Scientist: This site mixes acidic side chains with nonpolar patches and exposed loop backbone. How does a nanobody cover it without burying polar groups unpartnered? The target is a lipocalin/cytosolic fatty-acid binding domain-containing protein from Calicophoron daubneyi.

Target sequence: MSKFAGTWKFVSNENLEELLTAIGMNEDFIAKSRDDKPTMIIAVSDNDIHMRTEGWTGNLDENLTFDVCSEHKLPSGETYQVTITKESDTRMKAVFTGTATPGHTIYEIRGNELHVSTTAGGVTGKSIFVKS

Starting nanobody: QVQLVESGGGLVQAGGSLRLSCTASGRTFSIYSMAWFRQAPGKEREFLATVYWESGRTYYMDSVKGRFTISRDKGKNTVYLQMDSLKPEDTAVYYCTANEKEWFGYAYWGQGTQVTVSS

Computed backbone of the complex, before any changes:
Amino acid sequence: MSKFAGTWKFVSNENLEELLTAIGMNEDFIAKSRDDKPTMIIAVSDNDIHMRTEGWTGNLDENLTFDVCSEHKLPSGETYQVTITKESDTRMKAVFTGTATPGHTIYEIRGNELHVSTTAGGVTGKSIFVKS
Amino acid sequence: QVQLVESGGGLVQAGGSLRLSCTASGRTFSIYSMAWFRQAPGKEREFLATVYWESGRTYYMDSVKGRFTISRDKGKNTVYLQMDSLKPEDTAVYYCTANEKEWFGYAYWGQGTQVTVSS
């Protein structure tokens, strides 16, 4: 079983508003995100990973194959690419390119905590979750 | 659907000032915010500042706060970046960008204007 698999409940975040501003999220979304306490649900099978983030501000589903670049479409019609790499049993990195605000996300297991750090536009935001 | 054109870049000595402009054309009624980024050689694009179009509220990265000022003129569909106390590390291509009210993220980009700060 992957150490990432399971349901992860929100604990805290840092620099979320700054990150969301840097990547161009609208002001109403940013205002709502201040009180959001999202849940992450991660399922890993073979070489695939599904990450679902559920929150007050909306839901996001991501289906990725490790080490395979996949193309995703933004509502604007612009595309971007995501490649997720497993760096260890406790660390994985998703790199997104082809957007105007490219960047990466580090997912790291520390005990029963999931640390998620996103860097884009020169800004790093972090969220901490605990296994439910 | 929105076109952005930057101007005002150039060569300036350290300690000097420049004012960048970016004028939007096309379907400009959809603009929600405009922002400035920069990209130095060998580095990724870096967010600097944004202005929300209706409210006029601004947001700055700490690295430029106090030195750079973003402003907008809604009547001219233009955003400005006043850059003061320039340093050699401010040397970069500066990009104007805009977000649409139906989009999450910056959807439109200019082609960039070069700013070179000599010592």

Colleague: Every structure and change in binding here is computed, not measured. Numbering runs sequentially along each chain, without an antibody scheme.

Scientist: Binder Y32 in CDR1 contacts target N26, E27 and D28. Y52 in CDR2 rests on E27. Y106 in CDR3 hydrogen-bonds to the T21 backbone and lies against I23 and G24. Is Y32L/Y52W/Y106L predicted to bind less well than the start?

Colleague: Yes, far weaker binding is predicted. No reliable pose emerges, and no single replacement can be blamed.

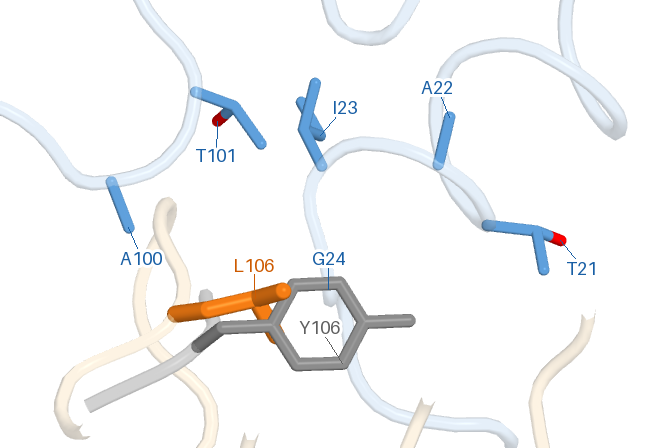
Y106L near target T21, I23 and G24, with the old side chain gray, the new one orange and target residues blue. Here and below, any dashes link polar atoms that lie close in one sampled model; the text goes by what most predictions agree on, which may be fewer bonds.

Scientist: Describe the change in predicted affinity from Y32M, which removes that tyrosine's hydrogen bonds to the E27 and D28 backbone.

Colleague: Predicted affinity rises, and this becomes the parent sequence. Methionine makes no lasting target contact, so the contacts don't explain the gain.

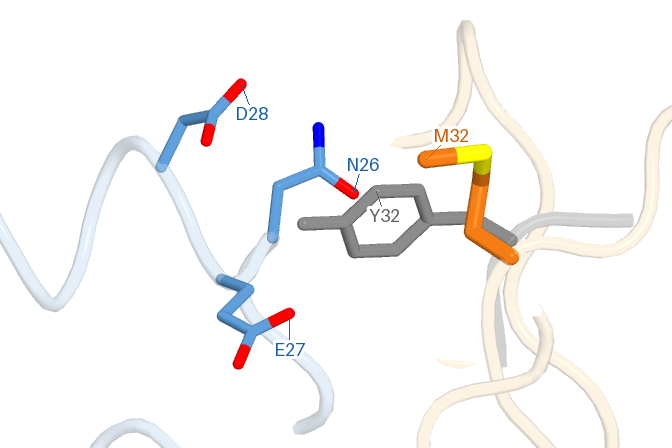
Y32M beside target N26, E27 and D28.

Scientist: Binder Y52 leans on target E27, while R57 salt-bridges it but sits near target R34. Give a verdict on Y52N/R57N: tighter, looser or the same?

Colleague: Much looser, by prediction, with no dependable pose. Asparagines supply neither the ring nor the positive charge, and either loss could matter.

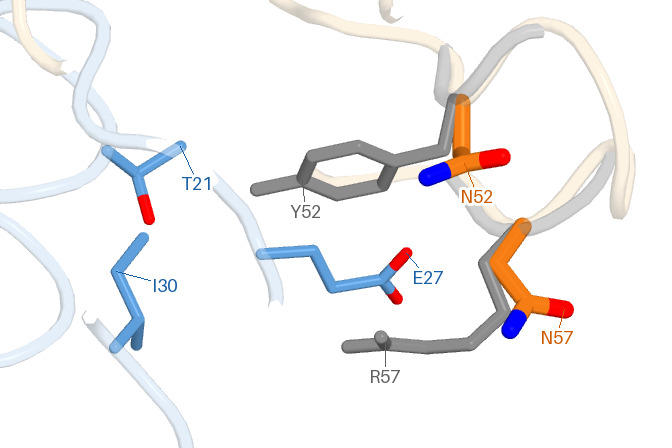
Y52N/R57N overlaid on the earlier pose, near target T21, E27 and I30.

Scientist: Evaluate Y52R/Y106R, which replaces the rings against target E27 and the T21–G24 stretch.

Colleague: It probably underperforms the parent sequence badly. The complex is uncertain, and positive charge near E27 evidently cannot rescue this pair.

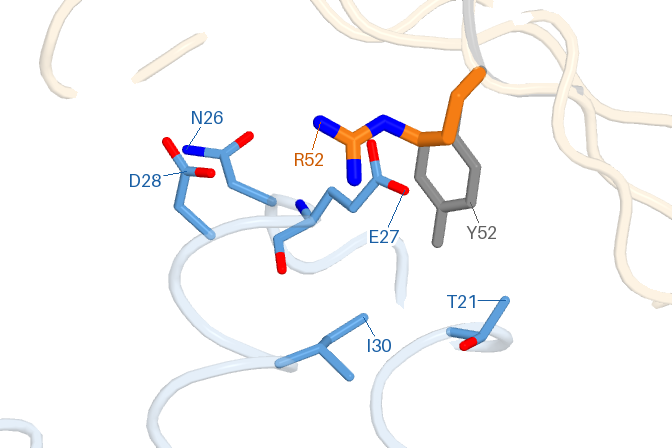
Y52R overlaid on the earlier pose, near target E27 and I30.

Scientist: Before I order Y106K, does giving up that tyrosine's bond to target T21 hurt?

Colleague: Yes, predicted binding suffers severely, leaving no credible pose. A flexible, charged lysine presumably cannot reproduce both the flat packing and the hydrogen bond.

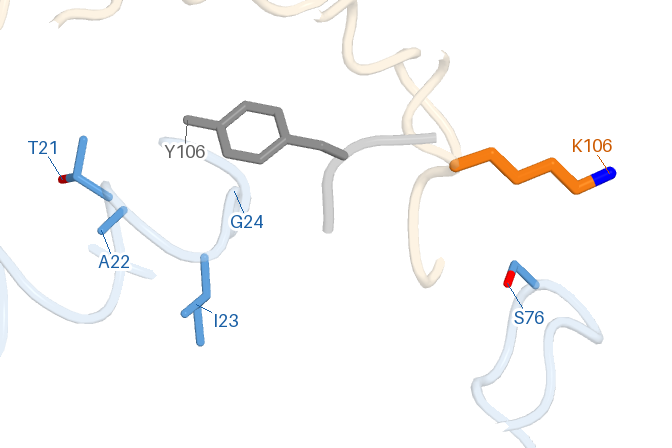
Y106K overlaid on the earlier pose, near target T21, I23 and G24.

Scientist: Binder S55 grazes target E27, and Y106 still bonds to T21. Is S55D/Y106F expected to bind less well than the parent sequence?

Colleague: Yes, much weaker binding is predicted, without a settled pose. Phenylalanine lacks the hydroxyl, but aspartate may also repel E27, so the cause is ambiguous.

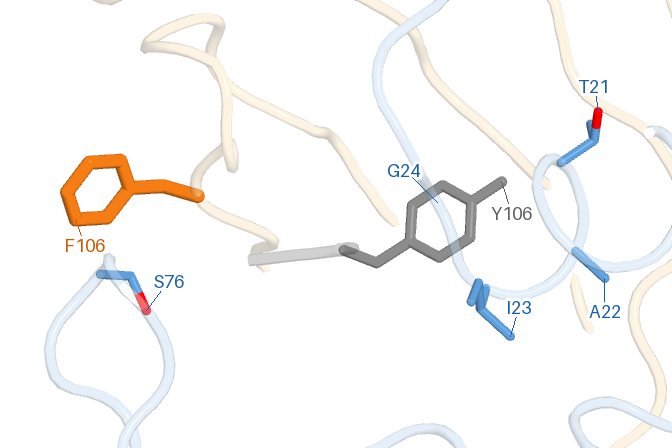
Y106F overlaid on the earlier pose, near target T21, I23 and G24.

Scientist: Binder R57 pairs with target E27, and F104 in CDR3 sits on M25 and P75. What does R57G/F104V do to predicted affinity?

Colleague: It falls steeply, and the pose becomes unreliable. Losing the salt bridge or reshaping CDR3 could each be responsible.

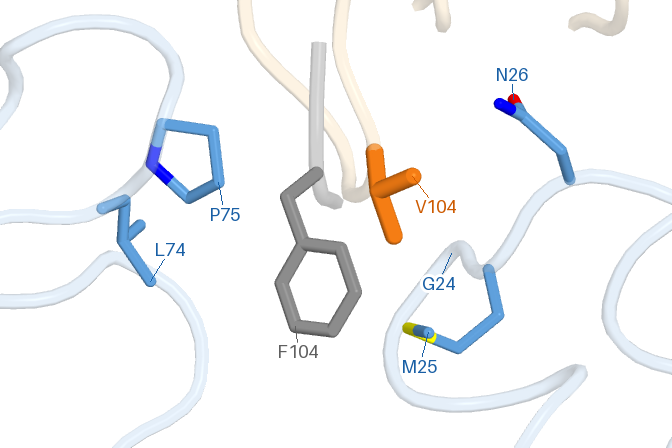
F104V overlaid on the earlier pose, near target M25 and P75.

Scientist: Your verdict on Y52L alone, at the ring touching target E27?

Colleague: Far looser in the prediction, with no trustworthy placement. Leucine is hydrophobic too, which suggests that the ring's shape matters.

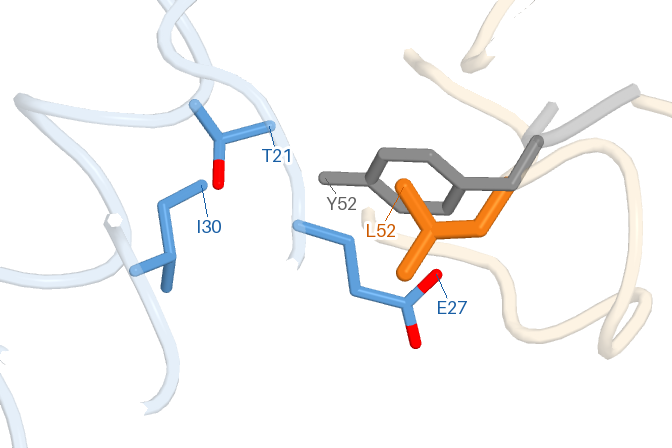
Y52L near target T21, E27 and I30.

Scientist: Binder A107 has no consistent target contact. Evaluate A107L.

Colleague: It probably underperforms the parent sequence. Leucine only brushes target S76 and E78, while binder M32 gains contact with N26. Nonpolar bulk may gain little beside those polar groups.

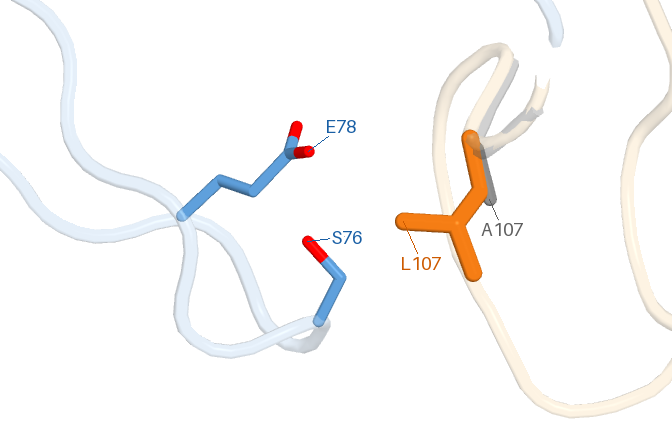
A107L beside target S76 and E78.

Scientist: Binder Y52 and Y59 rest on target E27 and T21, respectively. Before I order Y52E/Y59E, does it hurt?

Colleague: Yes, predicted binding suffers greatly, and no convincing pose remains. Two rings go, and the new carboxylates would plausibly be repelled by target E17, E18 and E27.

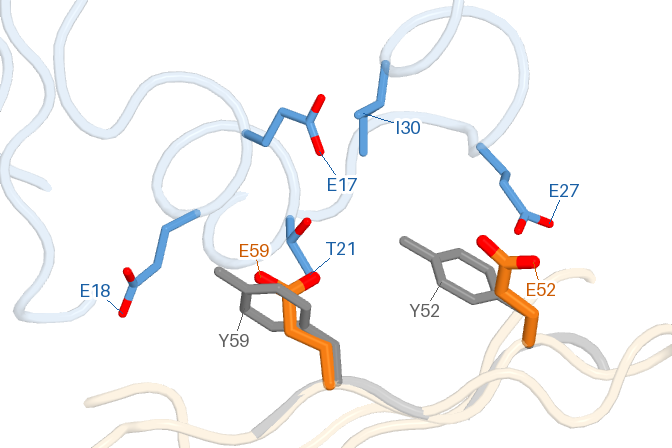
Y52E/Y59E overlaid on the earlier pose, near target E17, E18 and E27.

Scientist: Is F104I, at the contact with target M25 and P75, predicted to bind less well than the parent sequence?

Colleague: Yes, far weaker binding is expected, with no well-defined complex. Isoleucine, like valine, branches next to the backbone, which this loop may accommodate poorly.

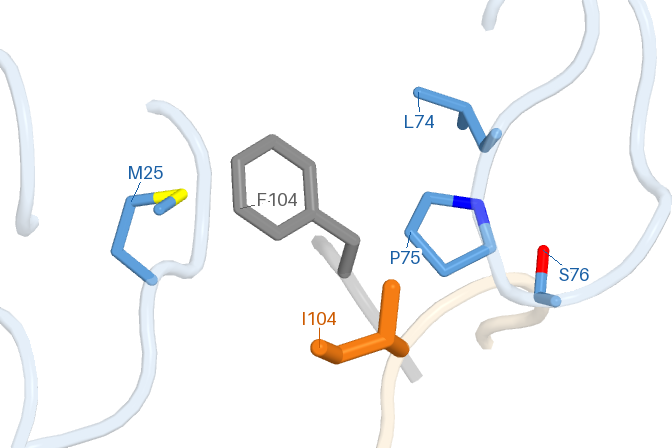
F104I overlaid on the earlier pose, near target M25 and P75.

Scientist: Describe the change from Y59R/F104P, replacing the rings on target T21 and on M25 and P75.

Colleague: Predicted affinity rises, and both replacements enter the parent sequence. R59 salt-bridges target E17 and both touches and hydrogen-bonds to T21, despite nearby R34. P104 merely skims G24. Charge pairing may help, as may a stiffer loop, but their effects aren't separated.

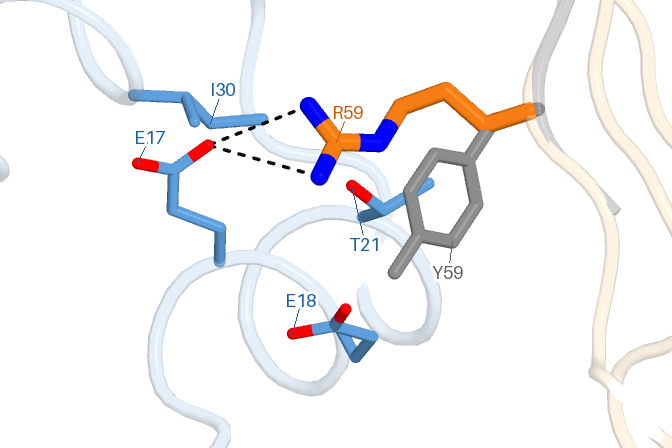
Y59R near target E17, E18 and T21.

Scientist: Binder Y52 lies on target E27, and A107 now just reaches E78. Tighter, looser or the same with Y52F/A107L?

Colleague: Tighter, as modelled, and both carry forward. F52 contacts target E27 and I30, L107 meets L74, and binder F47 adds packing against G121. The ring apparently needs no hydroxyl. A107L was unfavorable earlier, so either F52 outweighs it or the altered loop suits leucine better.

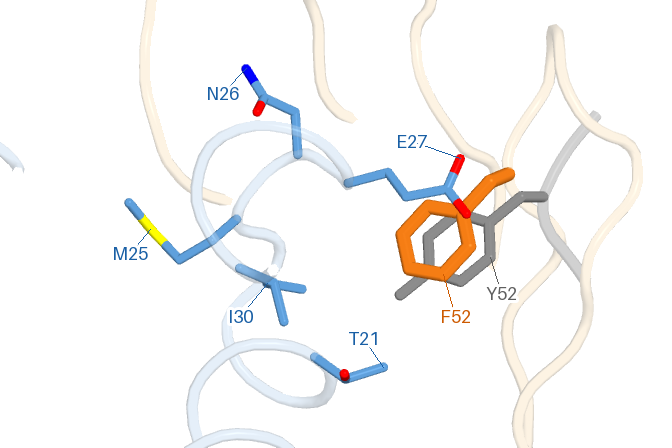
Y52F near target E27 and I30.

Scientist: Binder M32 grazes target N26, N99 hydrogen-bonds to the G24 backbone, and W103 covers L74 and P75. Evaluate M32S/N99S/W103Q.

Colleague: It probably outperforms the parent sequence and takes its place. S32 grazes N26, S99 only brushes G24, and Q103 lies on P75 and S76. Binder F47 gains contact with V123, while R59 loses its hydrogen bond to T21. Smaller side chains may ease the fit, though none earns individual credit.

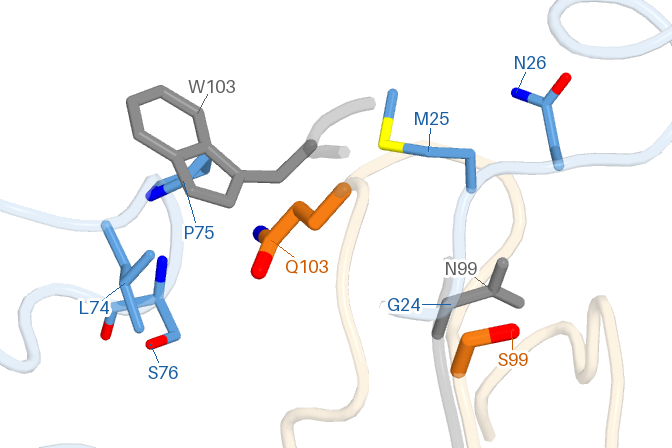
N99S/W103Q near target G24, L74, P75 and S76.

Scientist: Binder Q103 touches target P75 and S76, and P104 now touches M25. Before I order Q103M/P104S, does it hurt?

Colleague: No, it is predicted to be essentially neutral, so the parent sequence stays. M103 keeps only S76, and S104 keeps M25. Proline seems dispensable, at least in this pairing.

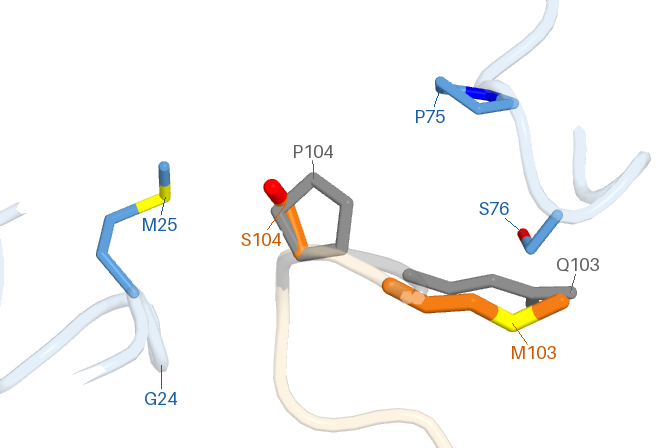
Q103M/P104S near target M25, P75 and S76.

Scientist: Is Q103L, at that same P75 and S76 contact, expected to bind less well than the parent sequence?

Colleague: No, better binding is predicted, and this becomes the parent sequence. Leucine keeps both contacts, while binder P104 gains P75 and F47 gains T21. A compact nonpolar group probably suits the target's proline ring and costs less to desolvate than an amide.

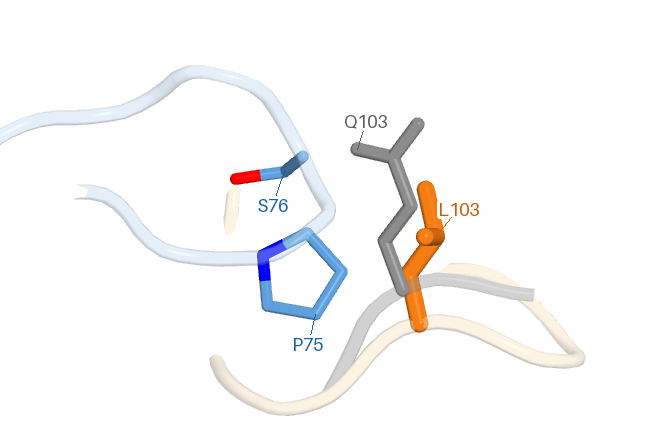
Q103L beside target P75 and S76.

Scientist: Binder T50 contacts target T21, F52 contacts E27 and I30, and R57 salt-bridges E27. Describe the change from T50V/F52I/R57E.

Colleague: Predicted affinity falls sharply, with no reliable pose. Losing the ring and placing an acid opposite E27 are both plausible causes, while valine's effect is unknown.

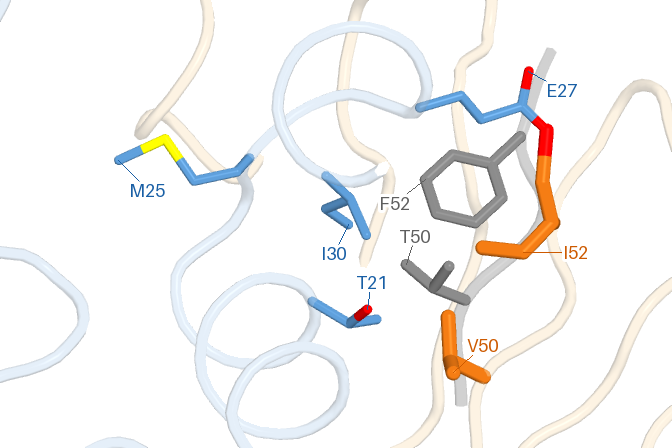
T50V/F52I near target T21, E27 and I30.

Scientist: Which design is best overall?

Colleague: The Q103L variant, predicted to bind far better than the start, with a confidently modelled interface. Altogether it carries Y32S/Y52F/Y59R/N99S/W103L/F104P/A107L.

Final sequence: QVQLVESGGGLVQAGGSLRLSCTASGRTFSISSMAWFRQAPGKEREFLATVFWESGRTRYMDSVKGRFTISRDKGKNTVYLQMDSLKPEDTAVYYCTASEKELPGYLYWGQGTQVTVSS

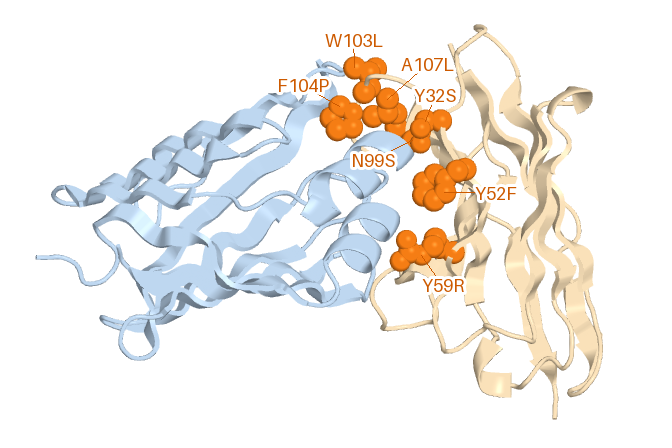
The final complex, with the target pale blue, the binder pale orange and side chains that differ from the start as orange spheres.

Scientist: What does this target want from a binder?

Colleague: The predictions favor arginines at binder positions 57 and 59, facing target E27 and E17, although neither is varied alone. Between those charges, they favor phenylalanine or tyrosine at 52, with phenylalanine reaching target I30.

In CDR3, they favor Y106 bonding to the target's T21 backbone, beside G105, whose backbone bonds to G24. Leucine suits 103 against P75 and S76, and proline or serine fits 104 against M25. Position 32 needs no ring, and leucine at 107 depends on its company.

The unchanged framework contributes too: F47 lies on target T21, A22 and V123 and bonds to G121 through its backbone, F37 meets T101, M61 meets V123, and W109 meets A100.

The predictions argue against replacing Y106, putting a nonaromatic residue at 52 or placing a beta-branched one at 104. Acids in CDR2 and tryptophan at 52 also look risky, though that evidence comes only from combined replacements.